Interviewer: The target is a mannitol dehydrogenase C-terminal domain-containing protein from Aneurinibacillus migulanus.

Target sequence: MIEGPLDLPEKLPFRQVGLNVKFEAVEPYRKLKVMLLNGPHTMLAVAGLLNGFQTVKEAMENKVVHRWILSTMEDEIIPHLPAELRSEAHQYADSVIDRFLNPFIYHRLIDISLNSIAKWKTRLLPSLKAFFEKEGKLPKGIVLSLAGLFQFYRVAQVGEQFMNEEKFYTIRDNFNDFQLFYSCWQTSQTEKDLRAVLQRFIGKLVSYLEERSRVIHEILLLQSREGMLHTIERMTESENNYLS

Starting minibinder: GLTEELREVIRELAQELVDFMDDPSYRELVPPELQRMANEAFGNVQRMSAEDALEFVELIREFARENRDLFSDEEMAEIEAQIDELEEQIREAA

Backbone model:
Amino acid sequence: MIEGPLDLPEKLPFRQVGLNVKFEAVEPYRKLKVMLLNGPHTMLAVAGLLNGFQTVKEAMENKVVHRWILSTMEDEIIPHLPAELRSEAHQYADSVIDRFLNPFIYHRLIDISLNSIAKWKTRLLPSLKAFFEKEGKLPKGIVLSLAGLFQFYRVAQVGEQFMNEEKFYTIRDNFNDFQLFYSCWQTSQTEKDLRAVLQRFIGKLVSYLEERSRVIHEILLLQSREGMLHTIERMTESENNYLS
Amino acid sequence: GLTEELREVIRELAQELVDFMDDPSYRELVPPELQRMANEAFGNVQRMSAEDALEFVELIREFARENRDLFSDEEMAEIEAQIDELEEQIREAA
């Protein structure tokens, strides 16, 4: 049988196509999937590529990455999902982890990284907003992924391509979005520059993030100096799940 | 040209495909041209012409028809009707 998994009919897109459709009310599995599968994919793609991993499974076999993904799902995303989704969310998250570690699935991180800026905004920003609205603070795991996203676009132009230390990166995002993130690395990389980018990228959540831009900037500096894995390890060893 | 409301509907359709295609088992079910247009619409809907939007929506219709056996008669009729209405609105905006 060459068809997909047993749940393929339930996973097919467009079952409820509409011109004004907000699928949240009528398709709870799609919201759960976006928050707990697609969001972690975007986290893994960015952080995994920064650390030289090629596949989802390869990245998830790293204990620091595994702990980061699991704690973000369990401690930052699930508690702030709509109440009607929470009863099944932990079991769904377990199944997602099992799928990420499935040896028969070849999941290239570079393929997932296409449009990462737009993906982060649609997949992870809603969870950041939900956490902030409830806790009045920023979630550590999600913010680490945002800092990783900025680091991902720390590249140099070589001819018509953009290149990090070991591999070139072809622009696969909206060019204005790319330029916004890339521009942070073309200046003195001040907290003011980061704050301006956050205002344009995240919008009305901005006032709290403006006050916390110094903390996010310090995370970026740590990532630049020590690397993404070390930064994740340092930031996820504490039991609290928020940035003060 | 396309209204901002219509561009957002198109981007949301593209987002649904992009999220579906995160899984390589499901991505292989999506024709390459539809994959490309979904990624372009998701990332750059502001650059999409009315002609591009019609092509994208027709590729979605074709995808649903190629996978007809996975939908009930009622589901398929709803998909066709919604795509018809969307195409009408795109043509009116052009």

Designer: Every structure and every statement about binding here comes from computation, not experiment.

Interviewer: The first variant is Asp19Val, in the binder's first helix. How does it fare?

Designer: It comes out far behind the starting design, our reference, in the prediction. Asp19 forms a salt bridge with the target's Arg123 and backbone hydrogen bonds to its Lys33 and Asn38. With valine, no reliable binding arrangement emerges, plausibly because a hydrophobic side chain cannot pair with the arginine.

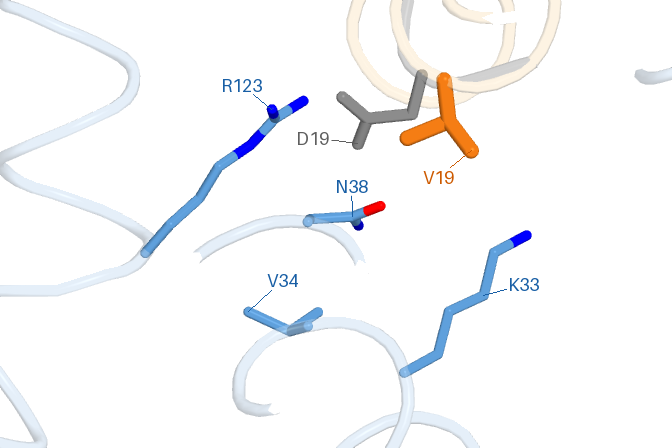
Asp19Val near the target's Lys33, Asn38 and Arg123, with the old side chain gray, the new one orange and target residues blue. Only one of the repeated predictions is pictured each time, with dashes for its possible hydrogen bonds; a bond that most other predictions lack is treated as absent in the text.

Interviewer: What about Asn39Ser/Phe63Met, in the third and fourth helices?

Designer: The pair underperforms badly in silico. Serine keeps the backbone hydrogen bond to the target's Asn115 but loses asparagine's contact with its Leu114. Methionine meets the target's Val17 rather than Phe14, and the binder shifts. Losing an aromatic pairing may matter, but neither edit is tested alone.

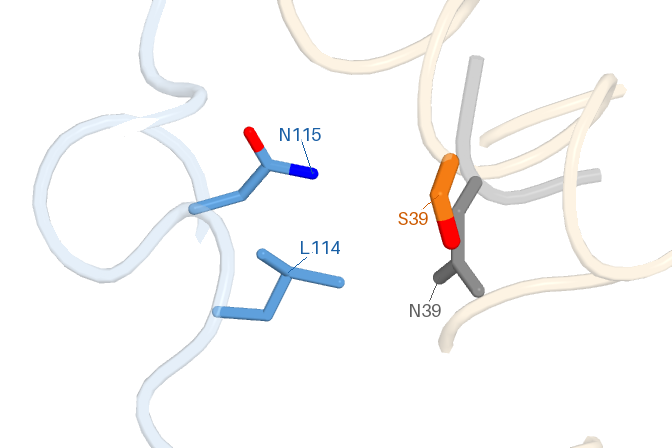
Asn39Ser beside the target's Leu114 and Asn115.

Interviewer: And Pro24Phe/Gly43Asp, in the second and third helices?

Designer: That is predicted to be neutral. Pro24 rests against the target's Ile105 and His107, whereas phenylalanine meets its Lys11 and Arg99. Asp43 makes fuller contact with the target's Asn115 than glycine does. The binder's Asp19 and Asp22 lose hydrogen bonds while its Asp23 gains polar partners, so the changes may cancel.

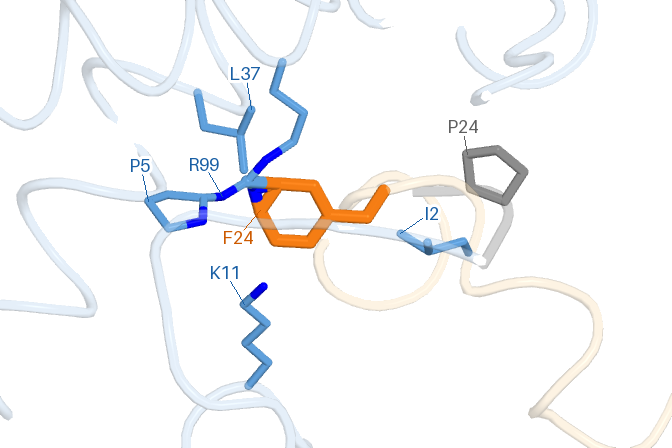
Pro24Phe near the target's Lys11, Leu37 and Arg99, with the old binder overlaid on the new pose.

Interviewer: How does Glu12Asp/Leu17Pro do, with both edits in the first helix?

Designer: It is expected to hurt severely. Glu12 has no lasting target contact, but Leu17 lies against the target's Pro13 and Phe14. The variant cannot be placed with confidence. Proline tends to break helices, making it the likelier cause, though the aspartate could contribute.

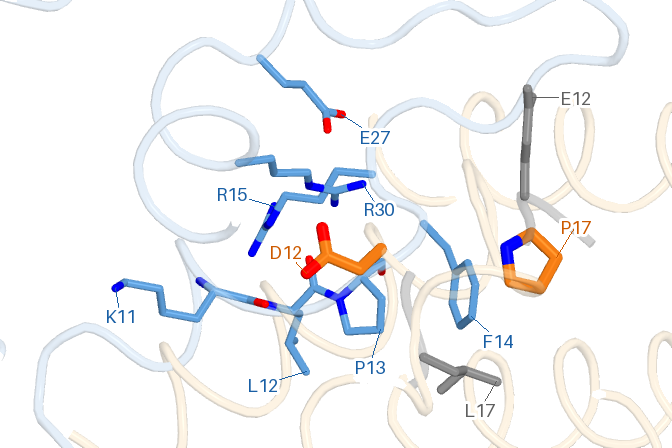
Glu12Asp/Leu17Pro overlaid on the reference pose, near the target's Pro13, Phe14 and Arg30.

Interviewer: Next is Glu16Gln/Phe42Pro, in the first and third helices.

Designer: This is predicted to be strongly deleterious, and the binder's placement becomes uncertain. Glu16 touches the target's Pro13 and forms a salt bridge with its Arg30, which neutral glutamine cannot do. Phe42 covers the target's Asn115, Ala118, Lys119 and Thr122, a patch proline is probably too small to fill. Either loss could be responsible.

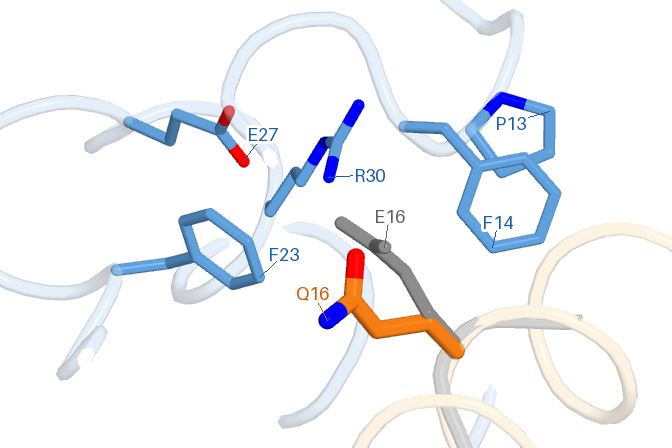
Glu16Gln overlaid on the reference pose, near the target's Pro13 and Arg30.

Interviewer: What happens with Asp22Phe, at the end of the first helix?

Designer: It falls far behind in the prediction. Asp22 hydrogen-bonds to the target's Asn38 and His41 and forms salt bridges with its Lys119 and Arg123. A small, negative side chain suits that polar, positive site. A bulky ring can replace none of those bonds, which probably explains why no convincing complex appears.

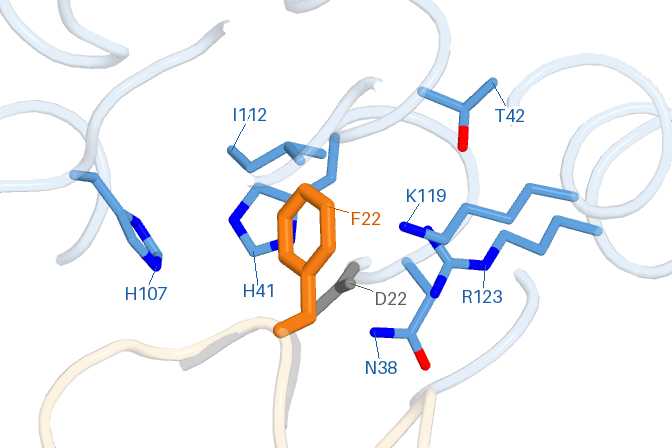
Asp22Phe overlaid on the reference pose, among the target's Asn38, His41, Lys119 and Arg123.

Interviewer: Back at position 19, what does Asp19Tyr do?

Designer: It too underperforms by a wide margin in silico, with no dependable placement. Tyrosine can hydrogen-bond, but like valine it lacks the charge to pair with the target's Arg123. Two very different shapes giving the same result suggest that the negative charge matters.

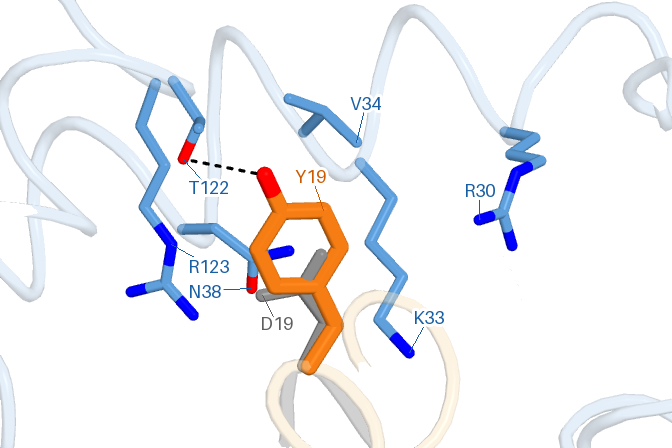
Asp19Tyr near the target's Lys33, Asn38 and Arg123.

Interviewer: And Glu85Phe, in the fifth helix?

Designer: It is expected to hurt, though less drastically. Glu85 leans on the target's Leu19. Phenylalanine might seem a natural partner for leucine, yet it makes no lasting target contact. The binder's Leu70 also loses its backbone hydrogen bond to the target's Arg15, so the effect may extend beyond the edited site.

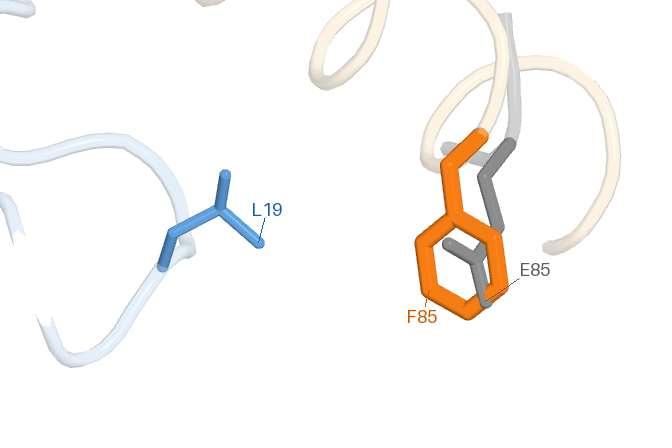
Glu85Phe with the target's Leu19.

Interviewer: What about Asp23Phe, in the loop after the first helix?

Designer: The prediction puts it far behind. Asp23 forms a salt bridge with the target's Arg99, and with phenylalanine the binder has no well-defined position. Lost charge and added bulk could both contribute.

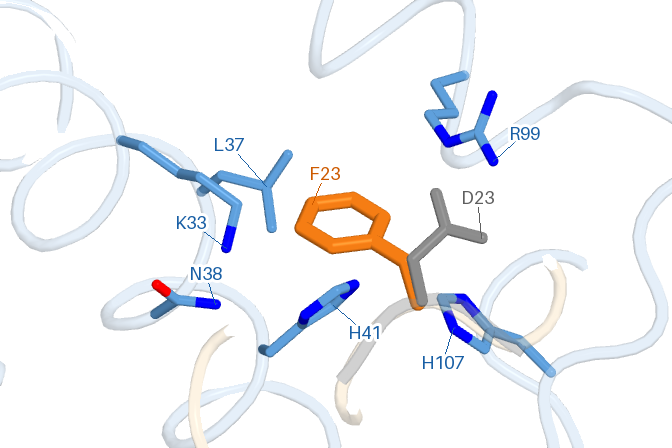
Asp23Phe overlaid on the reference pose, near the target's Lys33, Arg99 and His107.

Interviewer: How does Val9Ile/Glu16Asp fare, both in the first helix?

Designer: It comes out ahead in the prediction and becomes the reference. Val9 touches the target's Leu19, while isoleucine has no lasting contact. Asp16 keeps the salt bridge to the target's Arg30 with a shorter side chain but gives up contact with its Pro13. Those contacts don't explain the gain, and neither edit can be credited alone.

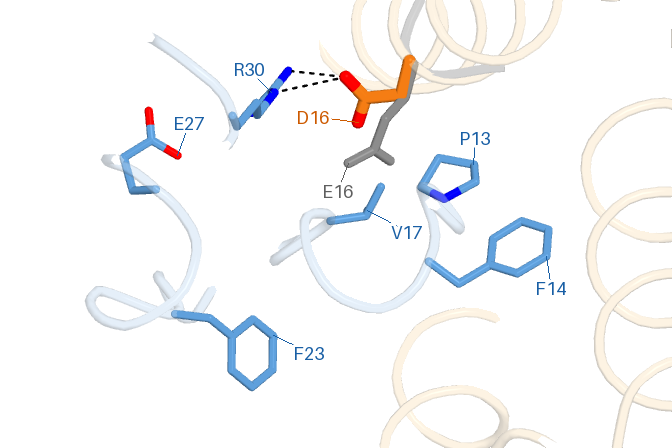
Glu16Asp near the target's Pro13, Phe14 and Arg30.

Interviewer: On that new reference, what about Gln15Leu/Asn44Glu?

Designer: The pair is predicted to be highly deleterious, leaving no trustworthy complex. Gln15, in the first helix, rests against the target's Thr122, while Asn44, in a loop, has no stable contact in this reference. One edit removes a polar group and the other adds a charge, but the contacts don't reveal which matters.

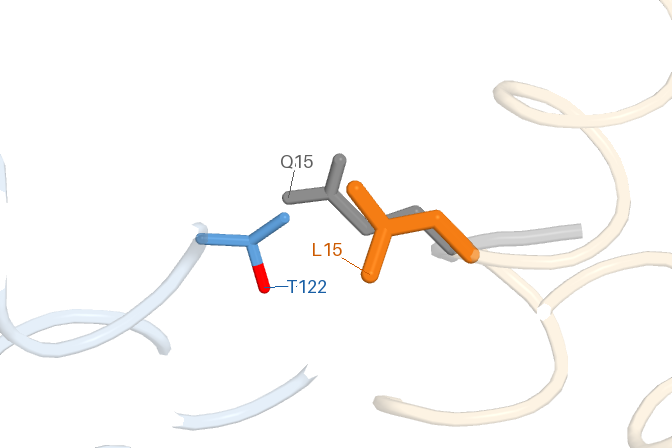
Gln15Leu beside the target's Thr122.

Interviewer: And Asp23Pro, in the loop again?

Designer: It underperforms in silico, though less severely than phenylalanine did there. Proline touches the target's Leu37 and His107 but gives up the salt bridge to its Arg99. The binder's Asp22 also loses its salt bridge to the target's Lys119. Both replacements at position 23 remove the charge, suggesting that it is worth keeping.

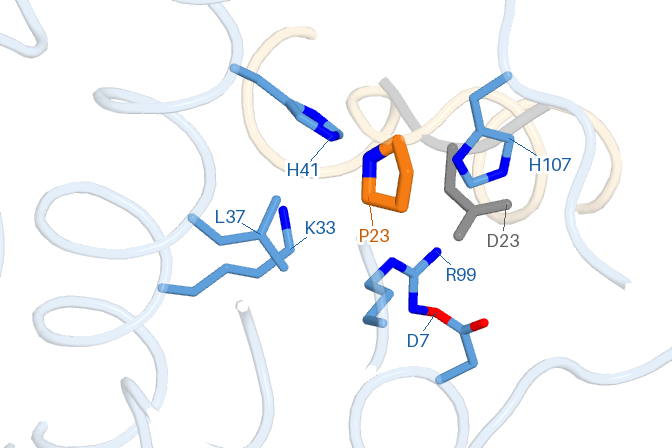
Asp23Pro near the target's Leu37, Arg99 and His107.

Interviewer: Next comes Arg11Thr/Tyr26His, in the first and second helices.

Designer: That comes out behind in the prediction. Arg11 only grazes the target's Thr122, and threonine loses that contact. Tyr26 brushes the target's Leu6 and Arg99, and histidine is similarly peripheral. The cost may be indirect, since the binder's Pro24 loses contact with the target's Ile105, and its Glu75 loses a salt bridge to the target's Arg15.

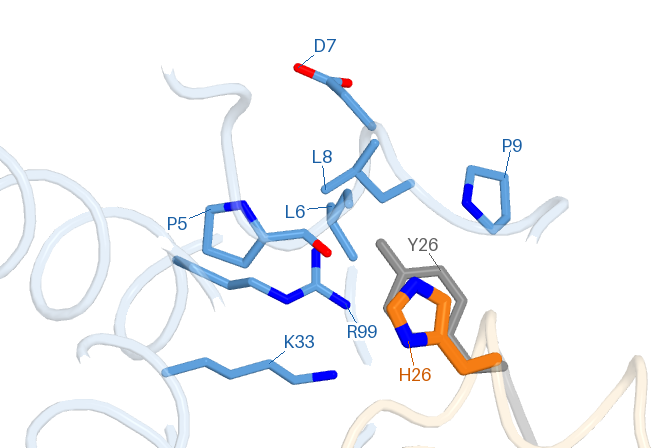
Tyr26His near the target's Leu6, Lys33 and Arg99.

Interviewer: What does Leu13Ile do in the first helix?

Designer: It outperforms the reference in silico and takes its place, carrying Val9Ile/Glu16Asp along. Leucine touches the target's Val17, whereas isoleucine meets its Leu19. The side chain stays hydrophobic and the same size, so its different branching may simply fit this nonpolar stretch of target loop better.

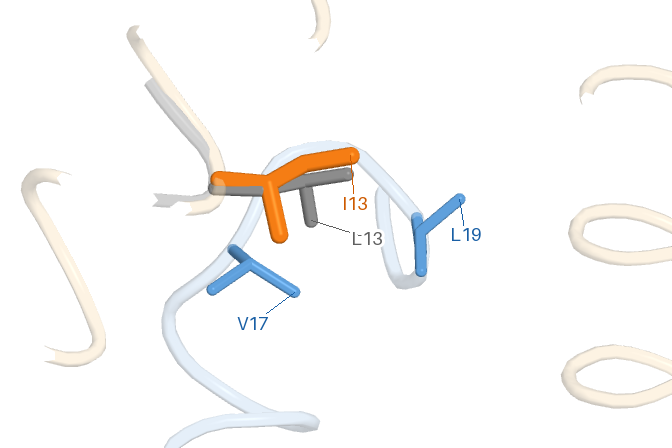
Leu13Ile with the target's Val17 and Leu19.

Interviewer: How about Val18Tyr/Ala64Val, in the first and fourth helices?

Designer: It is expected to hurt greatly, and no credible arrangement emerges. Val18 lightly touches the target's Lys119 and Arg123, while Ala64 has no lasting target contact. Tyrosine might crowd the nearby salt bridges, or valine might disturb the binder's fold, but the two effects cannot be separated.

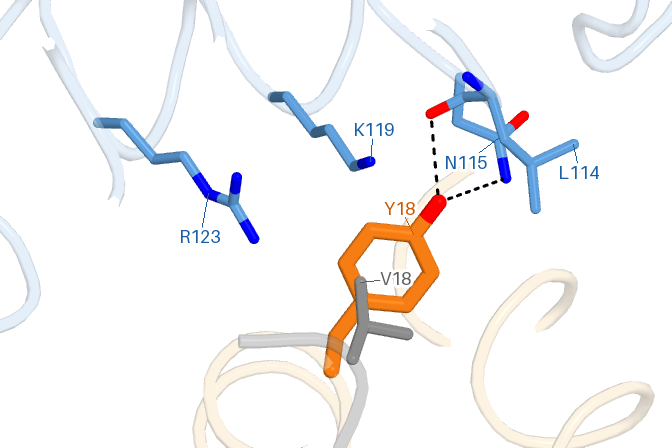
Val18Tyr near the target's Leu114, Lys119 and Arg123.

Interviewer: And Phe42Val/Glu75Ala, in the third and fifth helices?

Designer: These edits are predicted to be strongly deleterious, with the binder's position unresolved. Valine offers much less surface than Phe42 to the target's patch around Ala118 and Thr122, and alanine cannot keep Glu75's salt bridge to the target's Arg15. Both variants that replace Phe42 fare poorly, but each includes another edit, so its importance remains an inference.

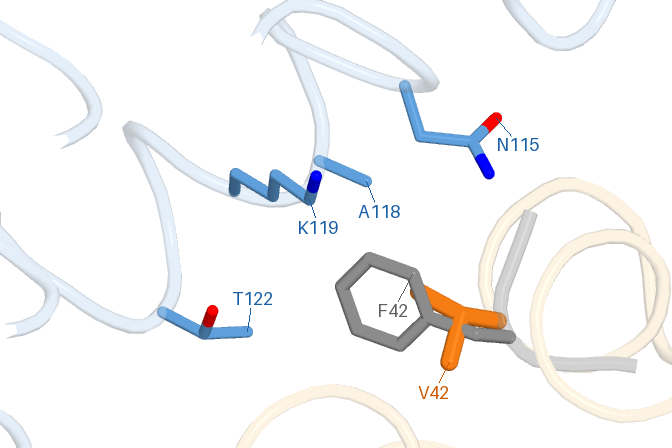
Phe42Val overlaid on the reference pose, beside the target's Asn115, Ala118, Lys119 and Thr122.

Interviewer: Which design is best overall?

Designer: The one carrying Val9Ile/Leu13Ile/Glu16Asp. It comes out far ahead of the start in the prediction, with a confidently modelled interface.

Final sequence: GLTEELREIIREIAQDLVDFMDDPSYRELVPPELQRMANEAFGNVQRMSAEDALEFVELIREFARENRDLFSDEEMAEIEAQIDELEEQIREAA

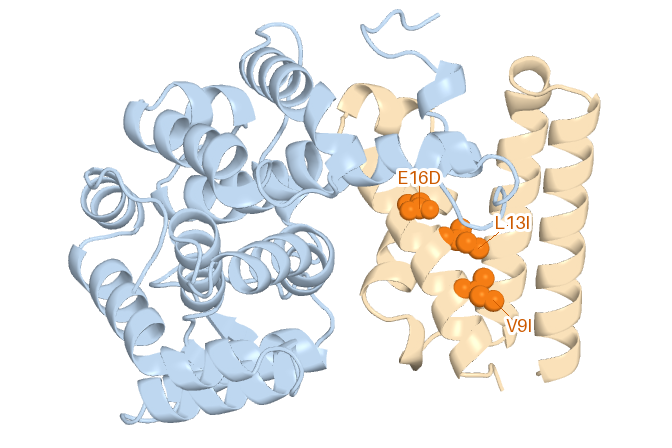
The whole final complex, with the target pale blue, the binder pale orange and side chains that differ from the start as orange spheres.

Interviewer: So what does this target want from a binder?

Designer: The predictions favor acidic side chains facing its positive residues. Single edits support this most clearly for the binder's Asp19, paired with the target's Arg123, Asp22 with Lys119 and Arg123, and Asp23 with Arg99. In the best model, the binder's Asp16, Glu75 and Glu78 also pair with the target's Arg30, Arg15 and Lys22, respectively, while its Arg27 meets the target's Asp111.

Alongside those charges, the predictions favor well-fitted hydrophobic contacts, notably the binder's Ile13 against the target's Leu19. With less direct evidence, they favor keeping the binder's Phe42 over the target's Ala118 and Thr122, and its Phe63 against the target's Phe14. They argue against swapping the central aspartates for uncharged residues or placing phenylalanine at position 85 and, more tentatively, against proline at helical positions 17 and 42. The edits that come out ahead are all conservative, changing shape while preserving charge or hydrophobicity.